# Variants of a minibinder against the ribonuclease P protein component

The target is the ribonuclease P protein component from Desulfurobacteriaceae.

Target sequence: MEKKINFTFKKHERLRKQSDFKRVFDSGKSLGGVTVAFYFVSNNVDYPRAGFIASKKISKRAVDRNRAKRLMREVFRLNKHKLKPVDIIFIARKGILGKKYHDVESDFLKLAKKADILREE

Starting binder sequence: MSDEPISEERKEELKDELLRLMDEFAASGNDDAIFQEAIKLAEHLARQFRRSAEAIDFAYTLHELKMIIKKTKDEKLREEQLALLDRVWDILAQ

Here is the predicted structure of the unmutated complex.
């Protein structure tokens, strides 16, 4: 039995508009760790939304940047149920290179707790 | 620069040139002549990237440029540089 409903990264959970990115960058707070940083701001919808960036500054190799985006997208997809309704932009840091899912997830959740964007139990 | 579509290879070259100009802008103590070169190139790239997957990565580049502009000491010049950057954001959003 597939568990598609629990962990699907849905189209409406994706930050797509350039104006949304500008708003989050201009109005949001930021935190950084070894593998990822993020900008975040509370939103007016009842669910978290995410965007993902891996610039050439972390690697000139497209395969590395694409893998970094996939890792961050997977971390969001599998943990979004734990988040308050924020708009969040994930930014890969150089430390993400060669890391595995659990490394990036651990880094993100530590930062999310510090940012106070995790839901109360 | 032309508004016509350009190759992926050419897009990569221009992105690298923009990053180089941004580094020069910062290293020069925010020399406006270098900024004017950078912002013209950013405008061209915004036209190339609007409504594309590259627009999101380019949005971060624009944010980085804003962070450099904020260090321009002359308030009037800084405001003018920020206004030109906002115009590039508007183009990207089309």
């Amino acid at each position: 039995m597939e568990k598609k409903i629990n962990f699907t990264f849905k189209k409406h959970e994706r930050l797509r508009k350039q104006s949304d990115f500008k708003r989050v960058f201009d109005s949001g707070k930021s935190l950084g760790g070894v593998t990822v940083a993020f900008y975040f701001v509370s939103n007016n919808v009842d669910y978290p939304r995410a965007g993902f960036i891996a610039s050439k500054k972390i690697s000139k190799r497209a395969v590395d940047r694409n893998r970094a985006k996939r890792l961050m997208r997977e971390v969001f997809r599998l943990n979004k149920h734990k988040l308050k309704p924020v708009d969040i932009i994930f930014i890969a840091r150089k430390g993400i290179l060669g890391k595995k899912y659990h490394d990036v997830e651990s880094d993100f959740l530590k930062l999310a707790k510090k940012a106070d964007i995790l839901r109360e139990e | 620069m032309s508004d016509e579509p350009i190759s992926e290879e050419r897009k990569e070259e221009l992105k690298d040139e923009l990053l180089r100009l941004m580094d020069e802008f910062a290293a020069s103590g925010n020399d406006d002549a270098i900024f004017q070169e950078a912002i013209k190139l950013a405008e061209h790239l915004a036209r190339q990237f609007r409504r594309s997957a590259e627009a999101i990565d380019f949005a971060y580049t624009l944010h980085e440029l804003k962070m450099i502009i904020k260090k321009t000491k002359d308030e009037k010049l800084r405001e003018e540089q920020l206004a030109l950057l906002d115009r590039v954001w508007d183009i990207l959003a089309q």

All structures and outcomes described here are computed, and none has been measured in the laboratory.

## Glutamate 12 to tyrosine

Changing the binder's glutamate 12 to tyrosine, in helix 1, is predicted to improve binding. Glu12 forms a salt bridge with target Lys56, whereas Tyr12 has no steady partner. The benefit may be indirect: binder Ile56 gains packing against target Gly51 and Ile89, and binder Ala59 against target Phe21, although binder Trp89 leaves target Gln18. This variant becomes the running best.

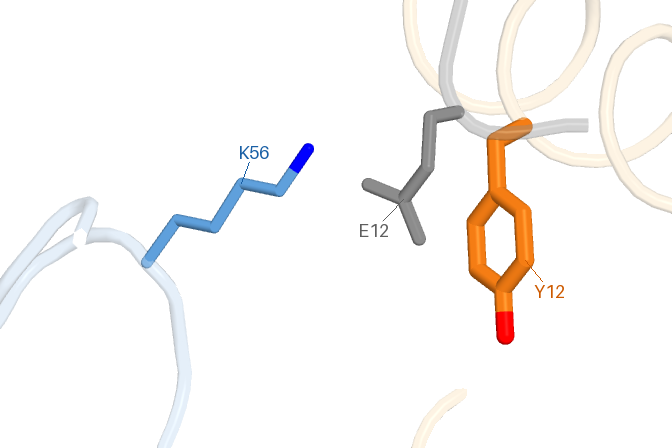
Glutamate 12 to tyrosine near target Lys56, with the old side chain gray, the new one orange and the target residue blue. Each close-up shows one of several predicted models, with close polar atoms joined by dashes; the text counts only contacts that most of the models share.

## Alanine 59 to serine

With serine replacing alanine 59 in binder helix 3, computed binding is essentially unchanged. Both side chains rest against target Phe21, which suggests room for an added hydroxyl but no particular use for it. The running best keeps Ala59.

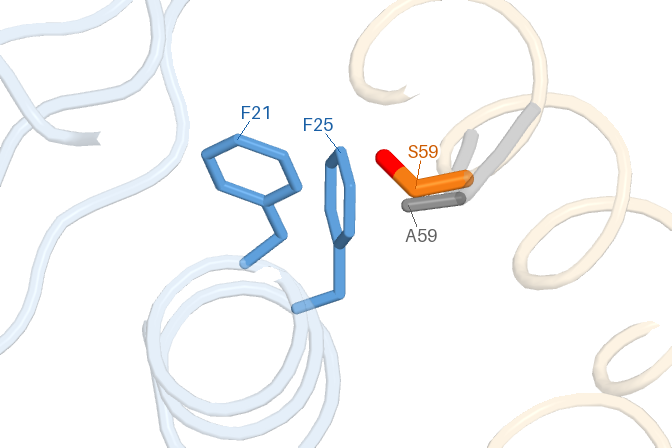
Alanine 59 to serine, beside target Phe21 and Phe25.

## Arginine 50 to tryptophan and isoleucine 56 to methionine

Together, these changes are computed to be unfavorable. Arg50, in a binder loop, makes a backbone hydrogen bond with target Gln18, while Trp50 finds no lasting contact. Binder Met56 retains the isoleucine's packing with target Phe21, Gly51, Ile53 and Ile89 and also reaches target Leu15. The lost hydrogen bond may outweigh the added packing, but either change could be responsible.

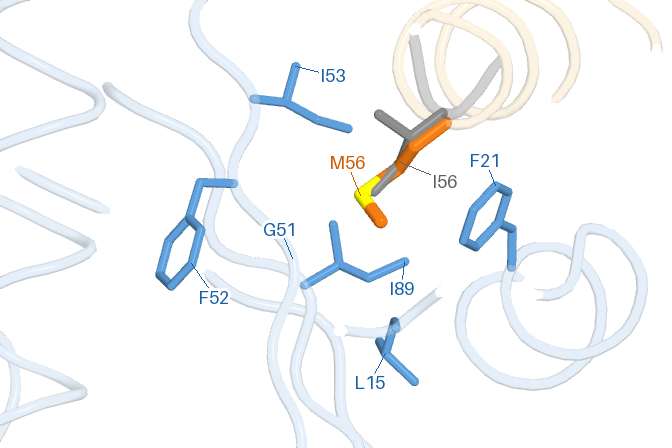
Isoleucine 56 to methionine, among target Leu15, Phe21, Gly51, Ile53 and Ile89.

## Aspartate 57 to glutamate

Changing aspartate 57 to glutamate in binder helix 3 leaves predicted affinity about the same. In the running best, Asp57 only grazes target Ile53 and Lys69. Glutamate carries the same charge on a longer side chain and lies against target Ile53 and Ser55. That contact brings no evident advantage, so Asp57 stays.

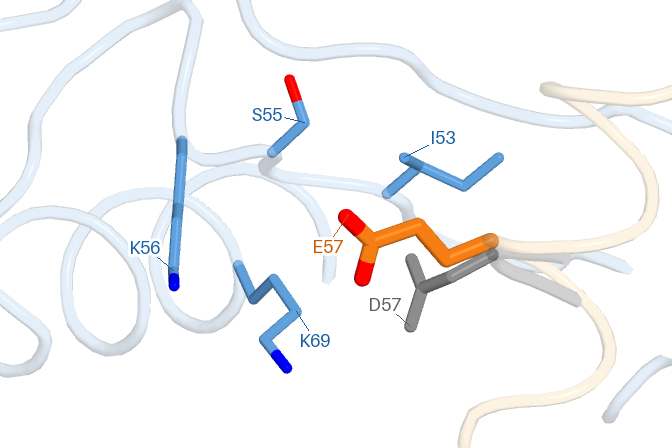
Aspartate 57 to glutamate, with target Ile53, Ser55, Lys56 and Lys69.

## Alanine 55 to serine and tyrosine 60 to glutamate

Computed binding goes down sharply with this pair in helix 3. Binder Ala55 normally sits against target Gln18, and binder Tyr60 covers target Phe25, Ile53 and Ile91. The variant cannot be placed reliably on the target, so its contacts are unknown. Trading an aromatic ring for a charge over a hydrophobic patch is a likely cause, though the serine may contribute.

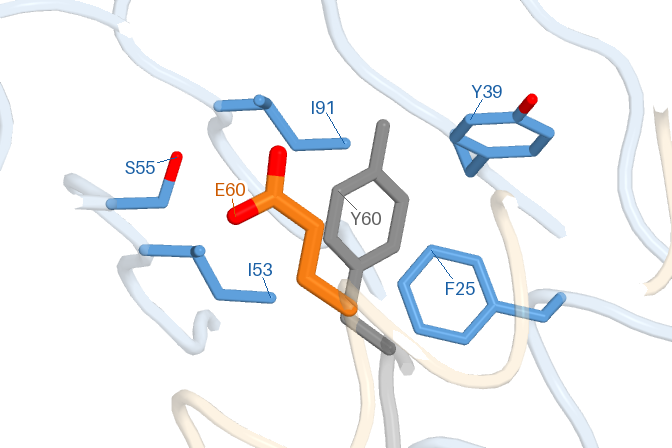
Tyrosine 60 to glutamate, with target Phe25, Tyr39, Ile53 and Ile91.

## Alanine 59 to leucine

Leucine in place of alanine 59 is predicted to impair binding. It keeps the contact with target Phe21 and adds target Gln18. Binder Ile56 also meets Gln18 but leaves target Gly51 and Ile89, and binder Ala55 loses Gln18. The extra bulk seems to displace its neighbors, at a cost that new helix 1 contacts with target Lys56 and Lys57 do not cover.

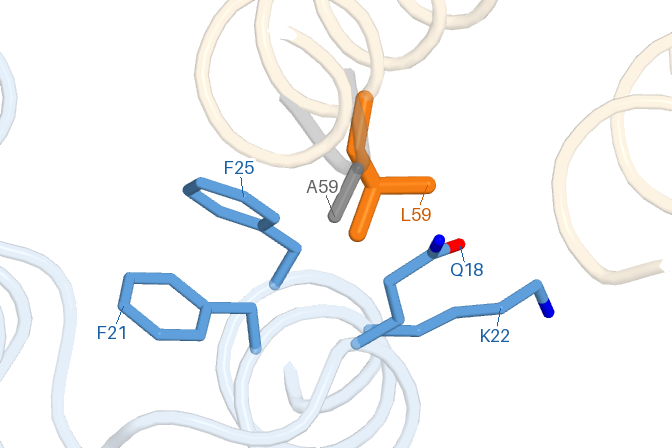
Alanine 59 to leucine, facing target Gln18, Phe21, Lys22 and Phe25.

## Arginine 50 to threonine

Predicted affinity is lower when binder arginine 50 becomes threonine. The backbone hydrogen bond with target Gln18 disappears and nothing replaces it. Binder Ile56 also loses target Gly51 and Ile89, and binder Ala59 loses target Phe21. Because this change comes alone, it suggests that the loop arginine helps seat the adjoining helix 3.

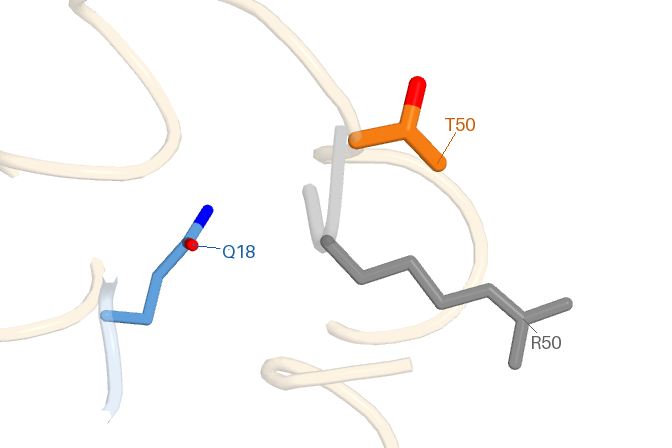
Arginine 50 to threonine, near target Gln18.

## Isoleucine 56 to asparagine and alanine 59 to leucine

This combination is computed to be unfavorable. Binder Asn56 keeps target Phe21 and hydrogen bonds to the backbone of target Arg16, but gives up target Gly51, Ile53 and Ile89. Binder Leu59 extends beyond Phe21 to target Gln18 and Lys22. Although binder Tyr12 gains target Lys56, binder Asp86 loses its salt bridge with Lys22 and binder Leu92 leaves Gln18. Crowding by the leucine would again fit.

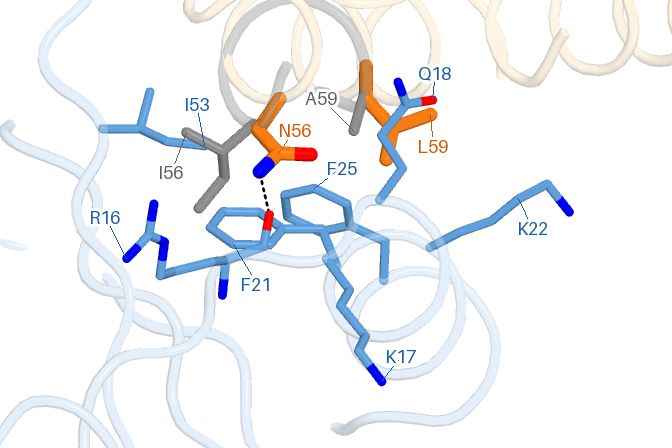
Isoleucine 56 to asparagine and alanine 59 to leucine, with target Arg16, Gln18, Phe21 and Lys22.

## Arginine 50 to asparagine, alanine 55 to methionine and isoleucine 56 to valine

With all three changes, computed binding goes down. Binder Asn50 lacks the arginine's hydrogen bond with target Gln18. Binder Met55 reaches target Phe21 as well as Gln18, while the shorter Val56 holds target Phe21 and Ile53 but not Gly51 or Ile89. Binder Trp89 gains packing and a backbone hydrogen bond with Gln18. The result is consistent with a need for Arg50, without isolating it.

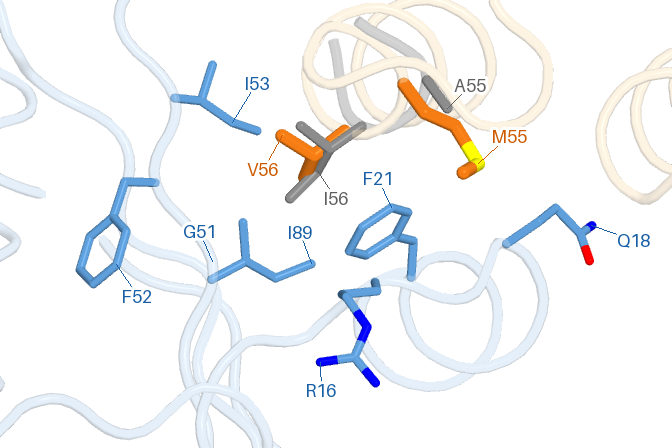
Isoleucine 56 to valine and alanine 55 to methionine, with target Gln18, Phe21, Ile53 and Ile89.

## Alanine 55 to lysine

Changing binder alanine 55 to lysine gives lower predicted affinity. Both residues touch target Gln18, but binder Ile56 loses target Ile89 in the variant. A long, positive side chain may be a poor match for a target surface already rich in lysine and arginine, though the contacts show no direct repulsion.

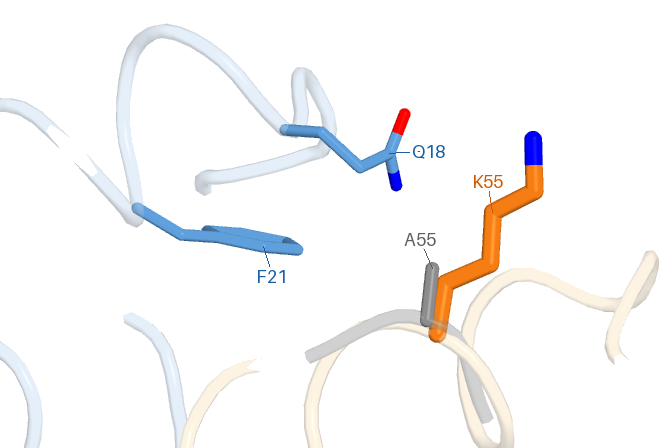
Alanine 55 to lysine, beside target Gln18 and Phe21.

## Lysine 15 to leucine, isoleucine 56 to aspartate and alanine 59 to serine

Computed binding goes up with this set, and all three changes enter the running best. Binder Asp56 stays against target Phe21 and exchanges the isoleucine's other packing for a hydrogen bond to target Gln18. Binder Ser59 only brushes Phe21 and its surroundings, and binder position 15, in helix 1, has no steady contact before or after.

Elsewhere, binder Asp57 gains a hydrogen bond to the backbone of target Ala54, binder Tyr12 meets target Lys56, and binder Trp89 regains Gln18 as Ala55 loses it. Removing a positive charge and adding a negative one plausibly suits this basic surface, but no single change can take the credit.

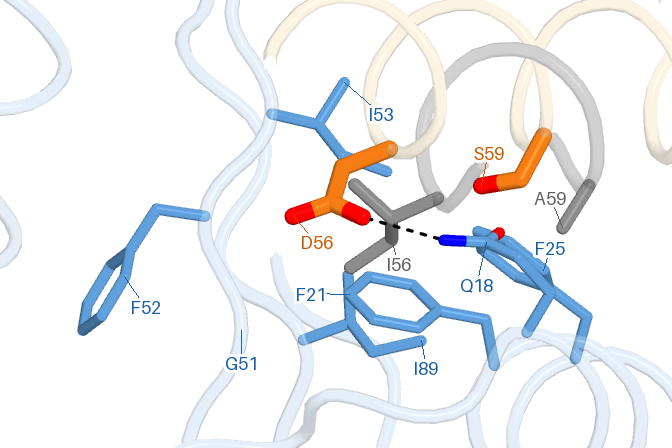
Isoleucine 56 to aspartate and alanine 59 to serine, with target Gln18, Phe21, Phe25 and Ile53.

## Tryptophan 89 to tyrosine

Tyrosine for tryptophan 89, in binder helix 4, is predicted to impair binding severely. Tryptophan spans Gln18, Phe21, Lys22 and Phe25 along a target helix, and tyrosine retains only Lys22. Binder Lys66 also ends up near the like charge of that lysine. An aromatic ring alone appears insufficient where the broad indole fits.

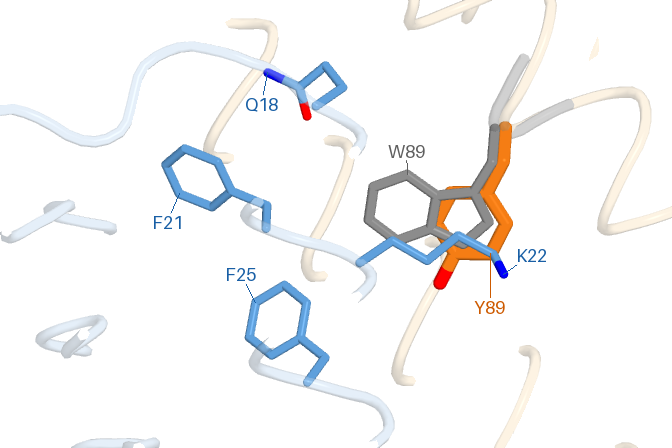
Tryptophan 89 to tyrosine, against target Gln18, Phe21, Lys22 and Phe25.

## Alanine 53 to serine, aspartate 57 to methionine and tyrosine 60 to phenylalanine

Predicted affinity is lower for these helix 3 changes. Binder Ser53 loses the alanine's faint contact with target Lys69. Binder Met57 lies on target Ser55, giving up the aspartate's salt bridge with Lys69 and hydrogen bond to target Ala54. Binder Phe60 still covers target Phe25, Ile53 and Ile91 and adds Tyr39, so the polar contacts lost at position 57 are the likelier cause.

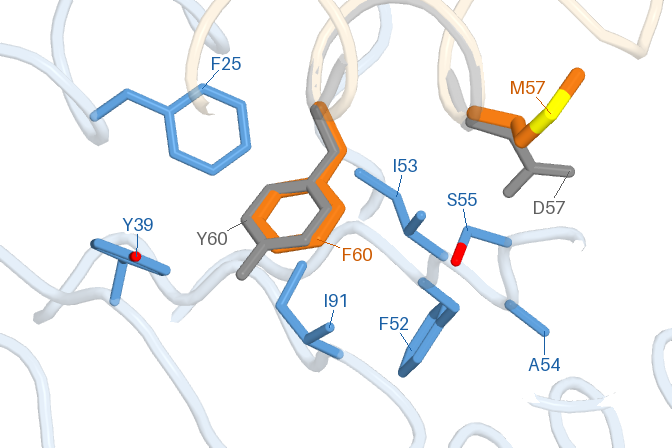
Tyrosine 60 to phenylalanine and aspartate 57 to methionine, with target Phe25, Tyr39, Ile53, Ala54 and Ser55.

## Tyrosine 12 to glutamine and alanine 53 to threonine

The pair is computed to be favorable, and both changes join the running best. Binder Tyr12 leans on target Lys56 and makes a backbone hydrogen bond with it, while Gln12 hydrogen bonds to that lysine without the packing. Binder Thr53 loses the alanine's light touch on target Lys69, and binder Ala55 returns to target Gln18. A flexible amide may suit the lysine, but the two effects cannot be separated.

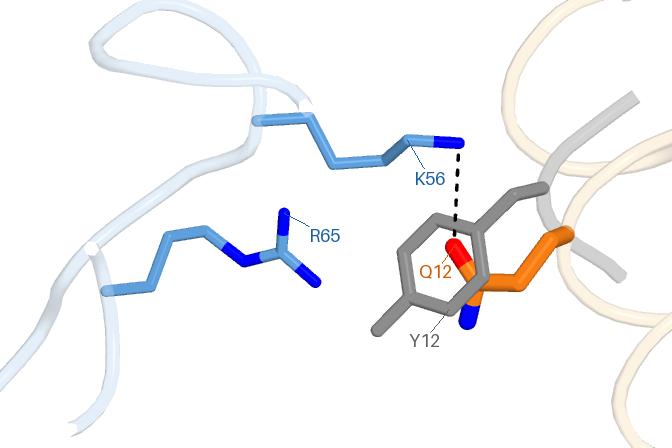
Tyrosine 12 to glutamine, near target Lys56 and Arg65.

## Aspartate 57 to tyrosine and serine 59 to phenylalanine

These two aromatic changes are predicted to impair binding. Binder Tyr57 contacts target Ser55 and hydrogen bonds to the backbone of target Lys56, replacing the aspartate's links to target Ala54 and Lys69. Binder Phe59 presses on target Gln18 and Phe21, which serine only skims. Binder Ala55 and Asp56 both lose Gln18, and binder Gln12 loses Lys56. The rings seem to gain contact at the expense of better placed polar interactions.

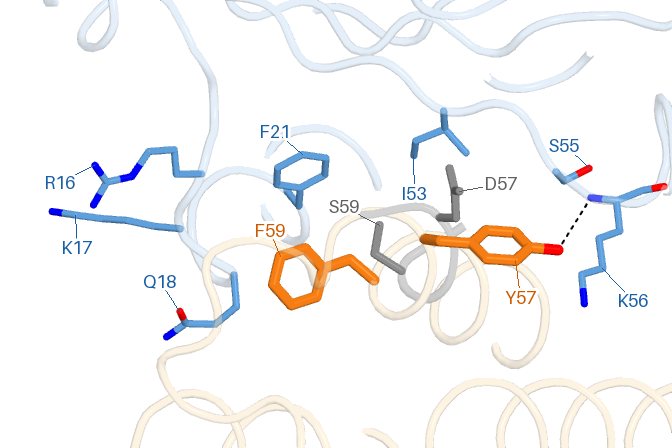
Aspartate 57 to tyrosine and serine 59 to phenylalanine, with target Gln18, Phe21, Ser55 and Lys56.

## Glutamine 12 to alanine and serine 59 to histidine

For this variant, predicted affinity is much lower. Binder Ala12 cannot supply the glutamine's hydrogen bond to target Lys56. Binder His59 sits more firmly than serine on target Gln18 and Phe21, while binder Ala55 and Asp56 lose Gln18 and binder Asp57 loses its bond to target Ala54. Both changes may contribute, and the pattern resembles other variants with bulk at position 59.

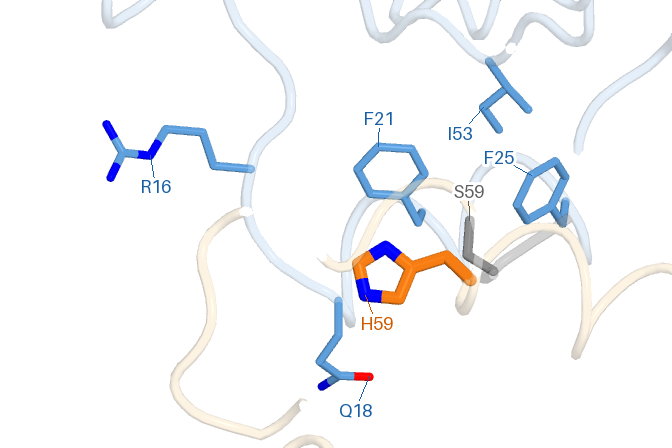
Serine 59 to histidine, among target Arg16, Gln18, Phe21 and Phe25.

## Serine 59 to asparagine

Changing binder serine 59 to asparagine is computed to be strongly unfavorable. Asn59 turns a glancing contact with target Phe21 into packing, but binder Trp89 loses that same ring. Target Gln18 also loses its contact with binder Ala55 and its hydrogen bond with binder Asp56. Even a modestly larger residue here appears to disrupt its neighbors.

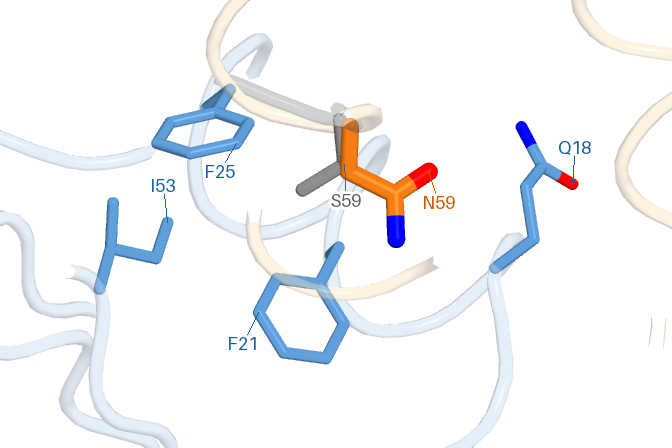
Serine 59 to asparagine, with target Gln18, Phe21, Phe25 and Ile53.

## Glutamine 12 to tryptophan

Computed binding goes down when binder glutamine 12 becomes tryptophan. The indole lies against target Lys56 and Lys60, but the hydrogen bond to Lys56 is gone and binder Ala55 leaves target Gln18. Packing against flexible lysines is probably worth less than the contacts it replaces.

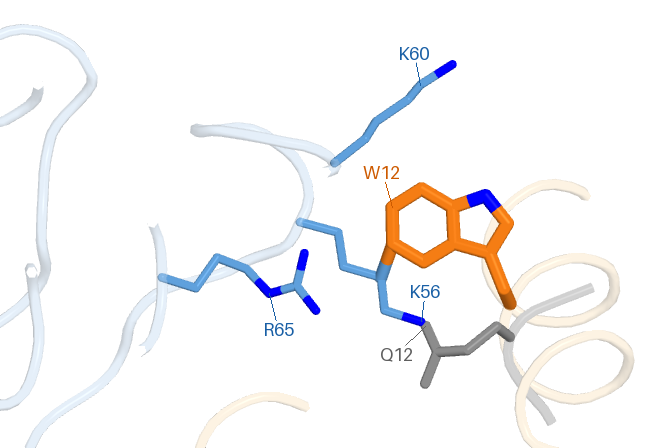
Glutamine 12 to tryptophan, near target Lys56, Lys60 and Arg65.

## Tryptophan 89 to glutamine

Glutamine in place of binder tryptophan 89 is predicted to impair binding. Like tyrosine, it keeps target Lys22, loses target Gln18, Phe21 and Phe25, and leaves binder Lys66 close to Lys22. Both results point to the value of a wide nonpolar face, although the contacts do not explain why tyrosine costs more.

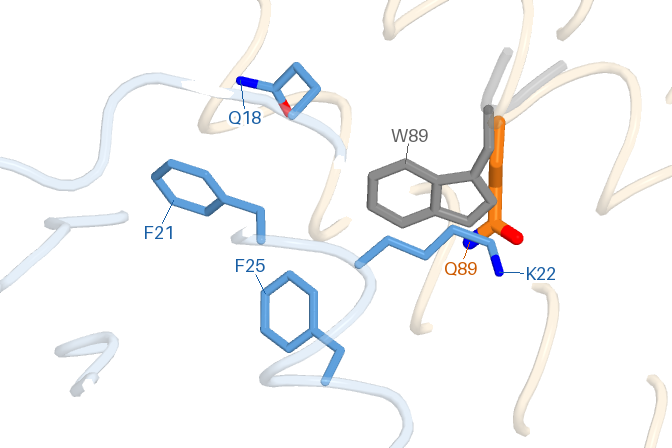
Tryptophan 89 to glutamine, against target Gln18, Phe21, Lys22 and Phe25.

## The final design

The overall best is the variant that introduces Gln12 and Thr53, and its predicted affinity is far higher than that of the start. Its net changes are glutamate 12 to glutamine, lysine 15 to leucine, alanine 53 to threonine, isoleucine 56 to aspartate and alanine 59 to serine. Its interface is modelled with confidence.

Final binder sequence: MSDEPISEERKQELLDELLRLMDEFAASGNDDAIFQEAIKLAEHLARQFRRSTEADDFSYTLHELKMIIKKTKDEKLREEQLALLDRVWDILAQ

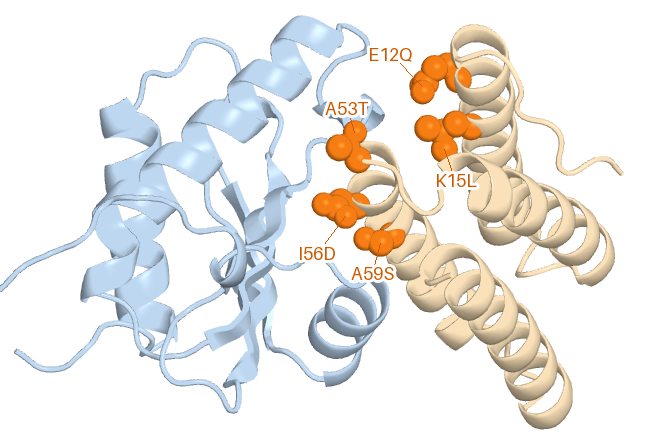
The final complex, with the target pale blue, the binder pale orange and side chains that differ from the start as orange spheres.

## What this target wants from a binder

The predictions favor aromatic cover for the target's hydrophobic surface: binder Trp89 across target Gln18, Phe21, Lys22 and Phe25, and binder Tyr60 over target Phe25, Ile53 and Ile91.

Around this core, they favor acidic and polar partners for the target's positive charges, although the evidence comes largely from combined changes. Binder Asp56 pairs with target Arg14 and hydrogen bonds to target Gln18, binder Asp57 engages target Lys69 and the Ala54 backbone, and binder Gln12 bonds to target Lys56. Binder Asp16, Glu64, Asp86 and Lys66 form salt bridges with target Lys56, Lys57, Lys22 and Asp26, respectively. These last positions are untested, as are binder His63, against target Phe25 and Tyr39, and binder Leu92, against target Gln18.

On the binder, the predictions also favor keeping Arg50, alanine at 55, and serine or alanine at 59. They disfavor lysine at 55, tryptophan at 12, a smaller residue at 89 and, less certainly, a negative charge at 60 or loss of the acid at 57. Most consistently, they disfavor anything larger than serine at 59, where added contact comes with losses for the surrounding residues.